# Mutating a minibinder against an interleukin-8-like chemokine domain

The target is a chemokine interleukin-8-like domain-containing protein from Sauria, possibly just one domain of it. The site combines a largely nonpolar helical surface with a neighboring loop, edged by positively charged side chains.

Target sequence: MDGKSVAVALFLYLVLMVGSEGKALVKTEGKGFQCLCITTHSKFIPPKAIQNVKLSQRGPRCKNVEIIATLKGGRQVCLEPTAPWVRLTVKAILAR

Starting minibinder, 82 residues: EPKAIEEIAKAIKELKKLVEARKRGGGKDKKEVLEAAIALIFRVEELIEEYKDSEERKKLEELLDELEKLVEEVNEMIEAES

Modelled complex:
């Protein structure tokens, strides 16, 4: 186990709110997390269309983990966390 | 390398056969196909970058398109079963 913690927990890392090691691809605000997503997208998006992903941890103001993808061209889309392609794709992108 | 491309093409054919044979199968089998197909997508994307200036790029892009369509199809099947 890495023993070094980051301010951001990775959803696919199966670390819900433990100060675990991870890349700083997803940053959260220090005063608590408010939900950024109103709806989620569950249709498959090819990985080549995804520039990066950010994971938002659960917090006092948002009880859901949110996955926010930035697409090529800059548009942001909230991905449905329960969709299997999302979990697999996000895991692979973050492992790069 | 050309051997990797042939192996990927064979793997795609086998995944397609599994999807057809198991359209009524359990969701676990489809999730395993989805996982394999997504892994192949990332592998093919690496090969496309490596073979960017060669004849193999065109074939790799065709394989990528097939994989993306397969993942889309399987994902829709899984969603319909939920």
């Amino acid at each position: 186990m890495d023993g070094k913690s980051v301010a951001v927990a990775l959803f696919l890392y199966l670390v819900l709110m433990v100060g675990s090691e991870g890349k700083a691809l997803v940053k959260t605000e220090g005063k608590g997390f408010q939900c950024l997503c109103i709806t989620t997208h569950s249709k498959f998006i090819p990985p080549k269309a995804i520039q990066n992903v950010k994971l938002s941890q659960r917090g006092p103001r948002c009880k859901n983990v949110e996955i926010i993808a930035t697409l090529k061209g800059g548009r942001q889309v909230c991905l449905e966390p329960t969709a299997p392609w999302v979990r697999l794709t996000v895991k692979a992108i973050l492992a790069r | 390398e050309p051997k990797a491309i042939e192996e990927i093409a064979k793997a795609i054919k086998e995944l397609k056969k599994l999807v057809e044979a198991r359209k009524r199968g359990g969701g676990k089998d489809k999730k395993e196909v989805l996982e394999a197909a997504i892994a192949l997508i990332f592998r093919v994307e690496e090969l496309i970058e490596e073979y960017k200036d060669s004849e193999e790029r065109k074939k790799l892009e065709e394989l990528l398109d097939e994989l993306e369509k397969l993942v889309e199809e399987v994902n829709e099947m899984i969603e319909a079963e939920s």

The binder's helix 2 lies against the target's Pro47, Trp85 and Leu88, while helix 3 runs past the target's Ser42, Phe44 and Pro46. All structures and binding outcomes here are computed, and none has been measured. Each mutant is built from and compared with the parent, the best design so far.

## Glu32Arg, Glu45Met and Glu76Asp

What does replacing three binder glutamates do?

Prediction: The mutant is a far better predicted binder and becomes the parent.

On helix 2, Glu45 hydrogen-bonds to the backbone of the target's Lys48, whereas Met45 packs against both Pro47 and Lys48. Position 32 has no steady contact either way, and position 76 still just brushes the target's Lys43. Two hydrogen bonds to the target's Ser42 disappear. Methionine's nonpolar packing plausibly helps, but no mutation is isolated.

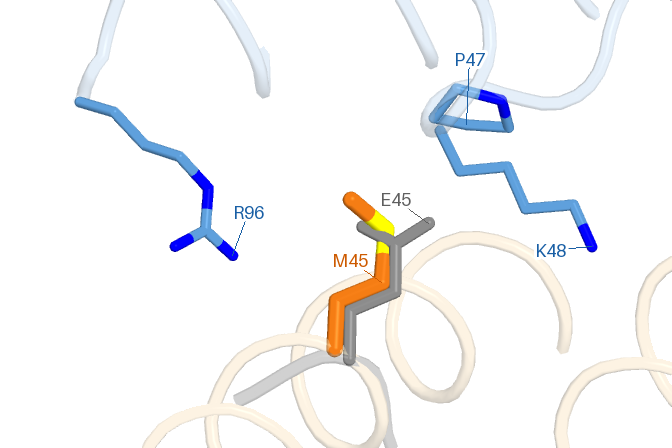
Glu45Met by the target's Pro47, Lys48 and Arg96, with the old side chain gray, the new one orange and target residues blue. Dashes in these pictures mark polar contacts in a single prediction; only those that persist from model to model count as bonds in the text.

## Glu46Asp

Does a shorter acid on helix 2 matter?

Prediction: It is predicted to strengthen binding and is carried forward.

Glu46 has no steady partner, but Asp46 forms a salt bridge with the target's Arg96. The charge is unchanged, so the shorter side chain probably positions it better.

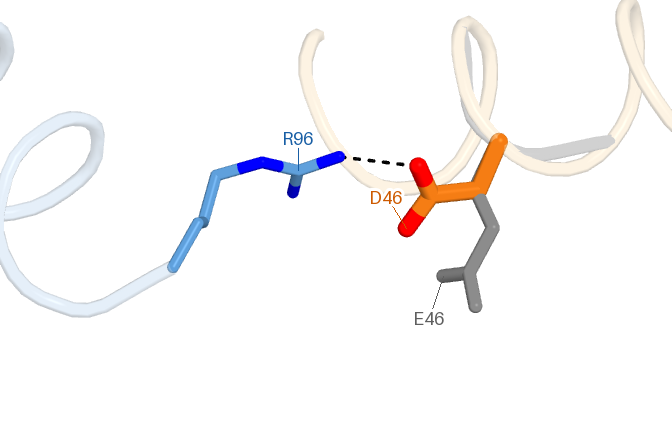
Glu46Asp and the target's Arg96, with the old binder overlaid on the new pose.

## Glu49Arg

What about reversing a charge one turn along?

Prediction: The mutation is predicted to be neutral, and the parent stays.

Neither side chain touches the target consistently, which may explain the indifference to charge.

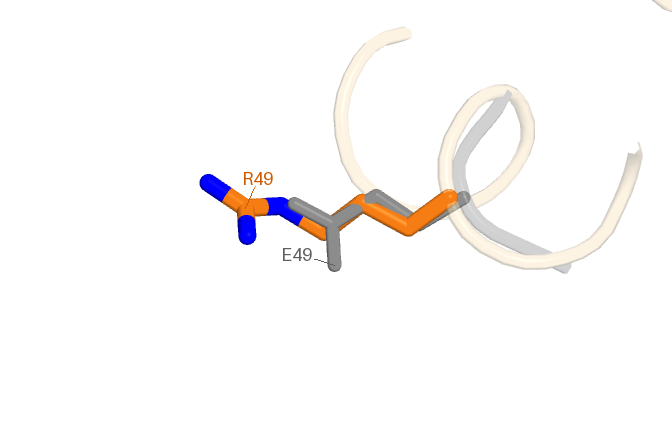
Glu49Arg, with no target residue close enough to draw.

## Glu35Gln, Ile38Asn and Val71Ile

How do two amides on helix 2 and an isoleucine on helix 3 fare?

Prediction: Together they are predicted to weaken binding greatly.

In the parent, Glu35 rests on the target's Leu88, Ile38 on Trp85 and Leu88, and Val71 on Phe44. The mutant has no reliable pose. Putting polar asparagine against nonpolar residues is a plausible cause, though untested alone.

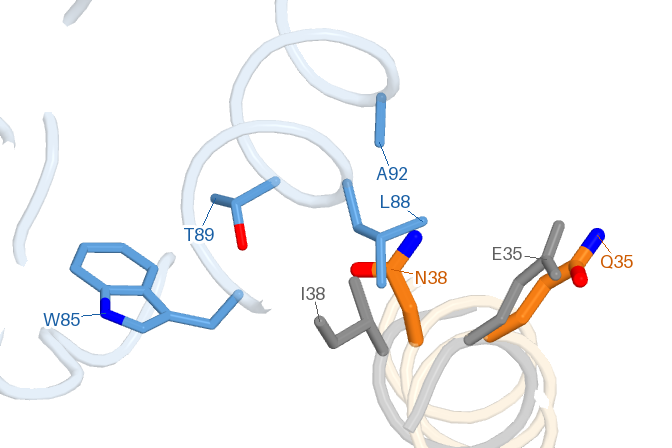
Ile38Asn and Glu35Gln overlaid on the parent's pose, near the target's Trp85 and Leu88.

## Glu35Met, Glu68Phe and Asn75Phe

What if three polar interface residues become hydrophobic?

Prediction: This mutant is a much poorer predicted binder.

The parent's Glu68 lies against the target's Phe44 and Pro46 and forms a salt bridge with Lys48. Its Asn75 hydrogen-bonds to the target's Trp85 backbone. Phenylalanine can make neither polar interaction, which may be why the binder shifts pose. Met35 now meets the target's Leu94 instead of Leu88, Phe68 the region around Leu55, and Phe75 Ala24 and Lys27.

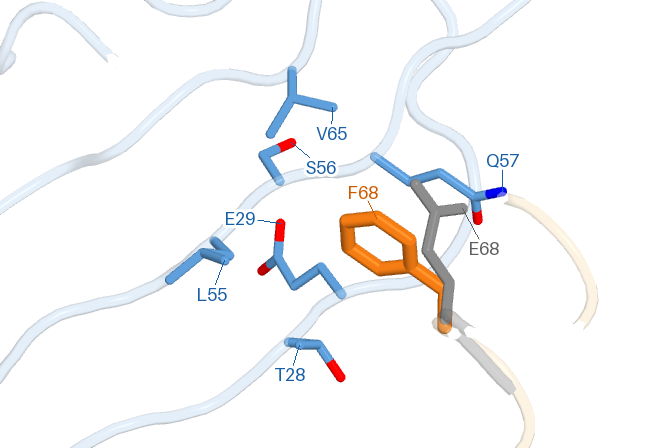
Glu68Phe by the target's Thr28, Leu55 and Val65, with the old binder overlaid on the new pose.

## Phe42Ile, Glu68Trp and Glu79Leu

Can the aromatic bulk move from helix 2 to helix 3?

Prediction: The combination is predicted to be strongly deleterious.

The parent's Phe42 spans the target's Pro47, Ala92, Ile93 and Arg96, and its Glu79 touches Pro84. The mutant's placement is uncertain. Isoleucine may underfill the Phe42 site and Trp68 cannot form the salt bridge, but their effects are inseparable here.

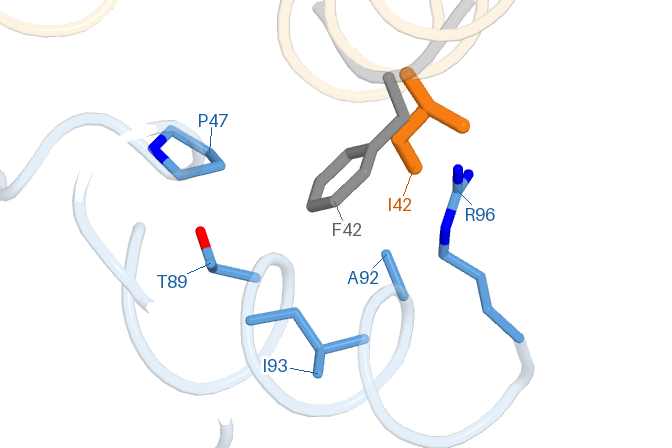
Phe42Ile overlaid on the parent's pose, among the target's Pro47, Ala92, Ile93 and Arg96.

## Asp76Trp

How does a large ring fare at this helix 3 position?

Prediction: It is predicted to be harmless, with no gain, so Asp76 stays.

In the current parent, Asp76 forms a salt bridge with the target's Lys43. Trp76 finds no lasting contact, and the binder's Glu72 leaves the target's Phe44. Both interactions appear dispensable.

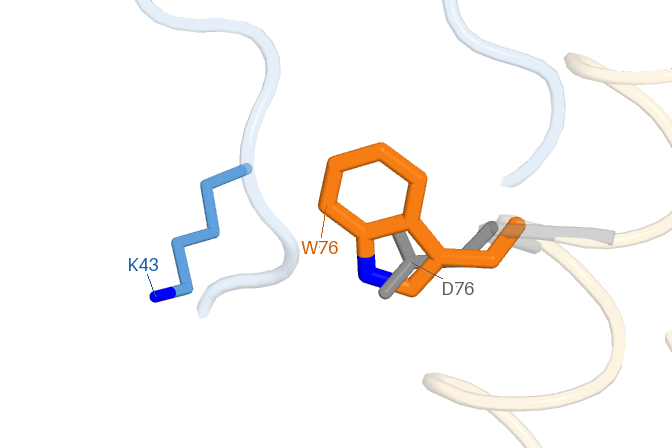
Asp76Trp beside the target's Lys43.

## Met45Ile, Glu68Tyr and Asp76Trp

What happens when that tryptophan comes with two other mutations?

Prediction: The trio is predicted to be very harmful.

No dependable pose emerges. Since Trp76 alone is tolerated, suspicion falls on the other two, both of which replace residues touching the target's Lys48. Branched isoleucine lacks methionine's reach, and tyrosine lacks glutamate's charge.

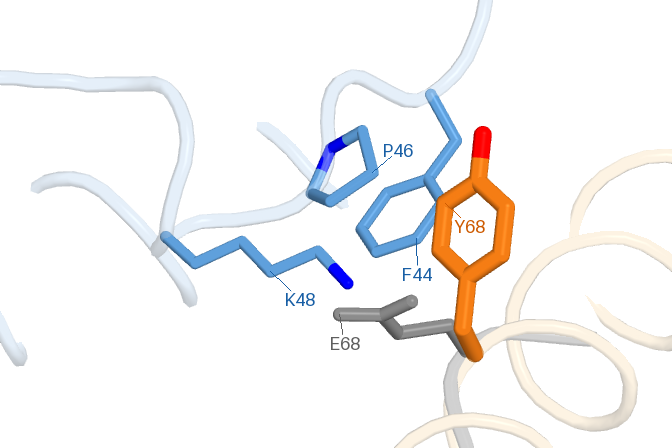
Glu68Tyr overlaid on the parent's pose, by the target's Phe44, Pro46 and Lys48.

## Glu35Val

Does helix 2 need an acid here?

Prediction: The swap is predicted to be neutral and is not kept.

Valine packs against the target's Leu88 as glutamate does, suggesting that this contact relies on side-chain carbons rather than charge.

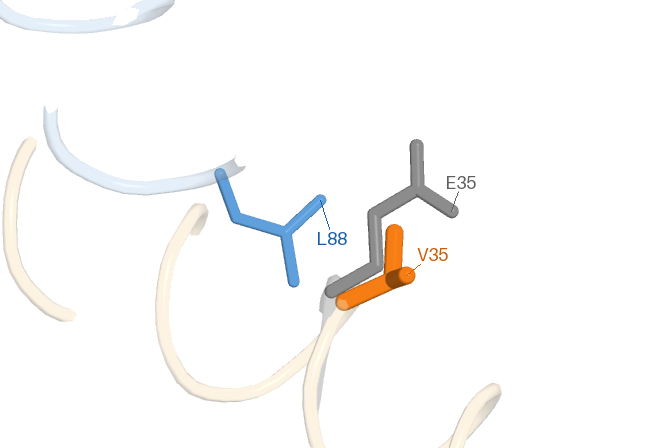
Glu35Val against the target's Leu88.

## Phe42Arg, Asp65Gln and Glu72Ser

What follows from adding an arginine and removing two acids?

Prediction: A far poorer predicted binder results.

The parent's Asp65 only grazes the target's Lys48, and its Glu72 touches Phe44. The mutant cannot be placed with confidence. Arg42 would bring positive charge into a mostly nonpolar site beside the target's Arg96, a plausible but unisolated cause.

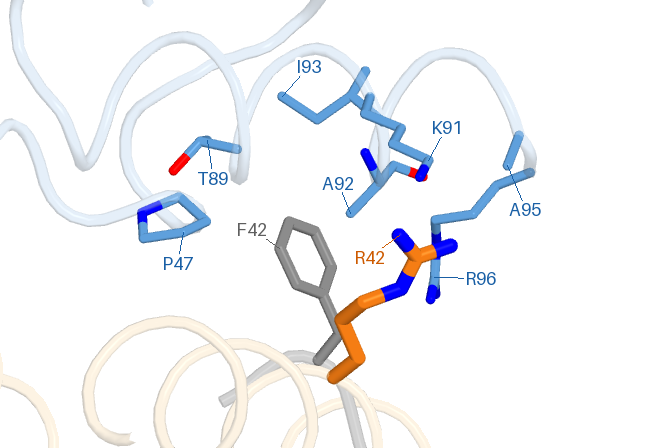
Phe42Arg overlaid on the parent's pose, near the target's Pro47, Ile93 and Arg96.

## Phe42His, Val71Gly and Ile78Val

Can smaller side chains serve at three packing positions?

Prediction: They are predicted to weaken binding sharply.

The pose becomes unreliable. Histidine is more polar than phenylalanine, glycine removes the side chain touching the target's Phe44, and valine shortens the one touching Pro84. Any of these could contribute.

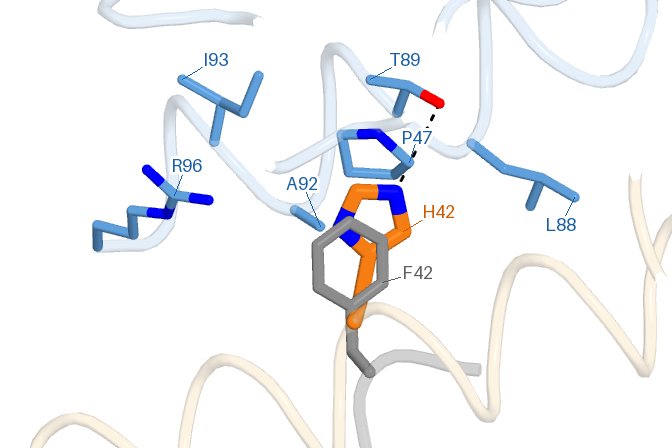
Phe42His with the target's Pro47, Ala92, Ile93 and Arg96.

## Leu64Ile

Does moving a branch point on helix 3 register?

Prediction: The mutation is predicted to be deleterious.

Leu64's faint contact with the target's Lys48 vanishes, and the binder's Glu68 stops packing against that lysine. Isoleucine, branched nearer the backbone, may disturb the local fit.

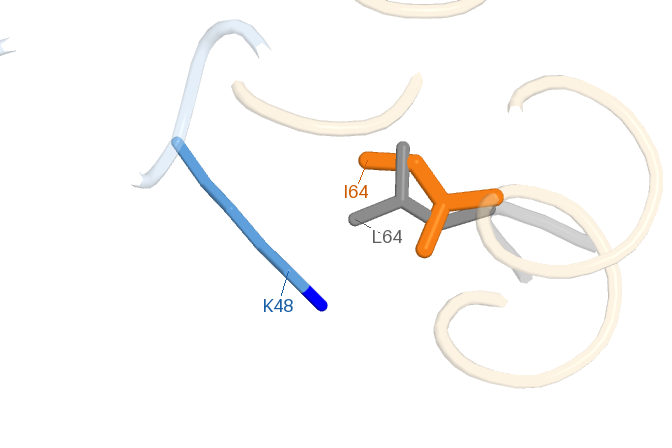
Leu64Ile near the target's Lys48.

## Glu61Ala

What does trimming a helix 3 glutamate do?

Prediction: It is predicted to leave binding about the same, and Glu61 remains.

Neither residue engages the target steadily, so there is apparently little to lose.

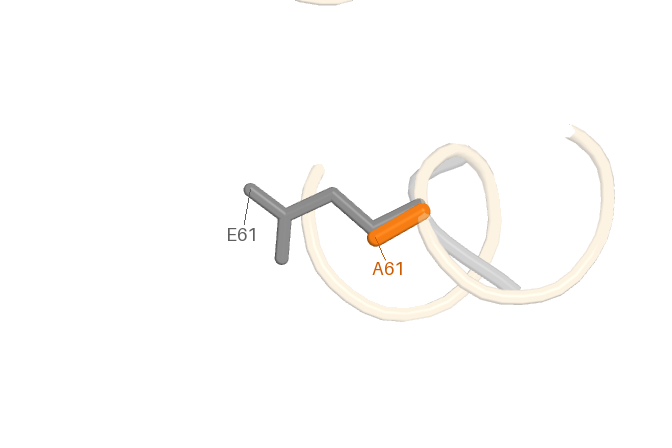
Glu61Ala, with no target residue within drawing range.

## Glu35Asp, Asp76Leu and Glu79Phe

How about a shorter acid on helix 2 and two hydrophobic residues on helix 3?

Prediction: The set is predicted to be highly deleterious.

These positions contact the target's Leu88, Lys43 and Pro84, respectively, in the parent, but the mutant has no trustworthy pose. Positions 35 and 76 each tolerate another substitution, so crowding by Phe79 is one possibility. The contacts do not settle it.

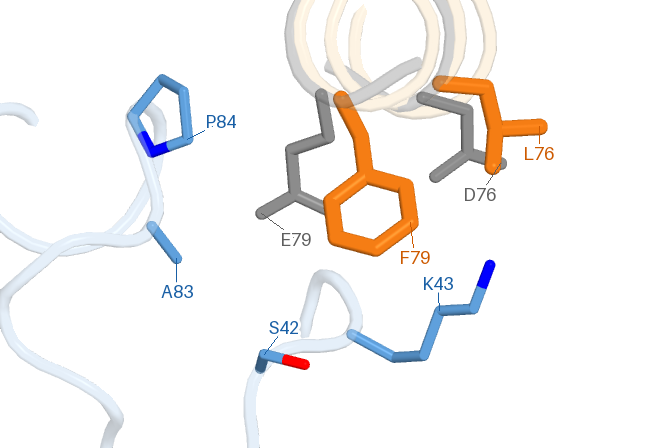
Glu79Phe and Asp76Leu overlaid on the parent's pose, by the target's Ser42, Lys43 and Pro84.

## Phe42Asn

Can a small amide replace the helix 2 ring?

Prediction: On its own, this mutation is predicted to weaken binding severely.

No convincing pose remains. Asparagine is probably too small and polar to cover the target's Pro47, Ala92 and Ile93. This isolates the importance of Phe42 and fits the other mutants at that position.

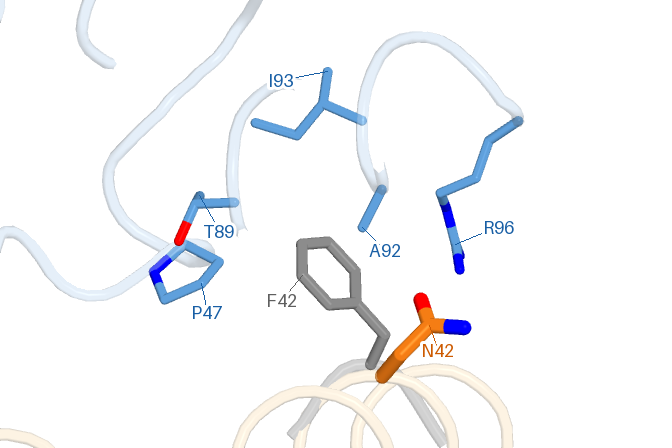
Phe42Asn overlaid on the parent's pose, among the target's Pro47, Ala92, Ile93 and Arg96.

## Glu79Asp

What does shortening this helix 3 acid do?

Prediction: The change is predicted to be neutral and is not adopted.

Asp79 leaves the target's Pro84 and just reaches Ser42. The binder's Asn75 switches its hydrogen bond from the target's Trp85 backbone to that of Ser42. Ile78 and Glu72 lose their packing, while Phe42 gains the target's Thr89. These changes may roughly cancel.

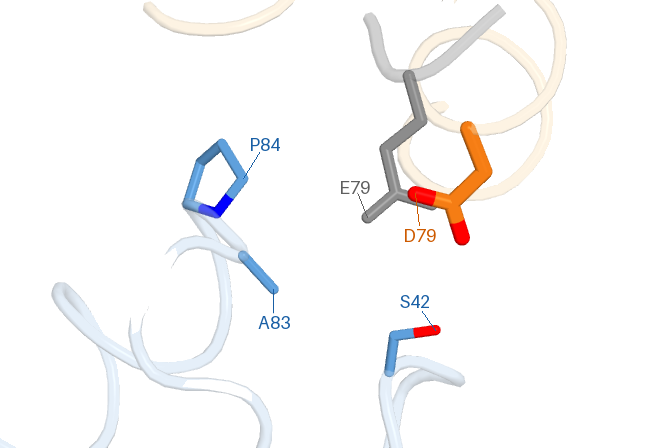
Glu79Asp near the target's Ser42, Ala83 and Pro84.

## What this target wants

The best design carries Glu32Arg, Glu45Met, Glu46Asp and Glu76Asp. It is a far better predicted binder than the start, with a confidently modelled interface.

Final sequence: EPKAIEEIAKAIKELKKLVEARKRGGGKDKKRVLEAAIALIFRVMDLIEEYKDSEERKKLEELLDELEKLVEEVNDMIEAES

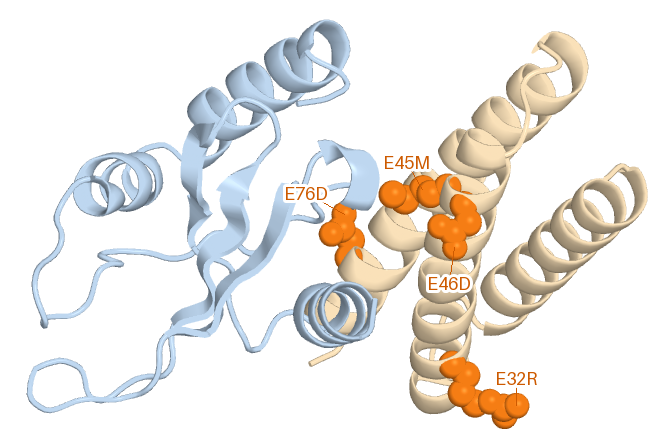
The final complex, with the target pale blue, the binder pale orange and mutated side chains as orange spheres.

The predictions favor a nonpolar core on the binder. Phe42, over the target's Pro47, Ala92 and Ile93, has the clearest support. Ile38 on the target's Trp85 and Leu88, Met45 on Pro47 and Lys48, Val71 on Phe44 and Ile78 on Pro84 also look worth keeping, though they were only changed in combinations.

Around that core, the predictions favor well-placed polar groups: Asp46 facing the target's Arg96 and, less certainly, Glu68 facing Lys48 and Asn75 near the target's backbone. Leucine is preferred to isoleucine at binder position 64, while 35, 49, 61, 76 and 79 each tolerate a substitution. Avoid shrinking Phe42 or making it polar, and be wary of aromatic rings at 68, since every mutant carrying one is a much poorer predicted binder.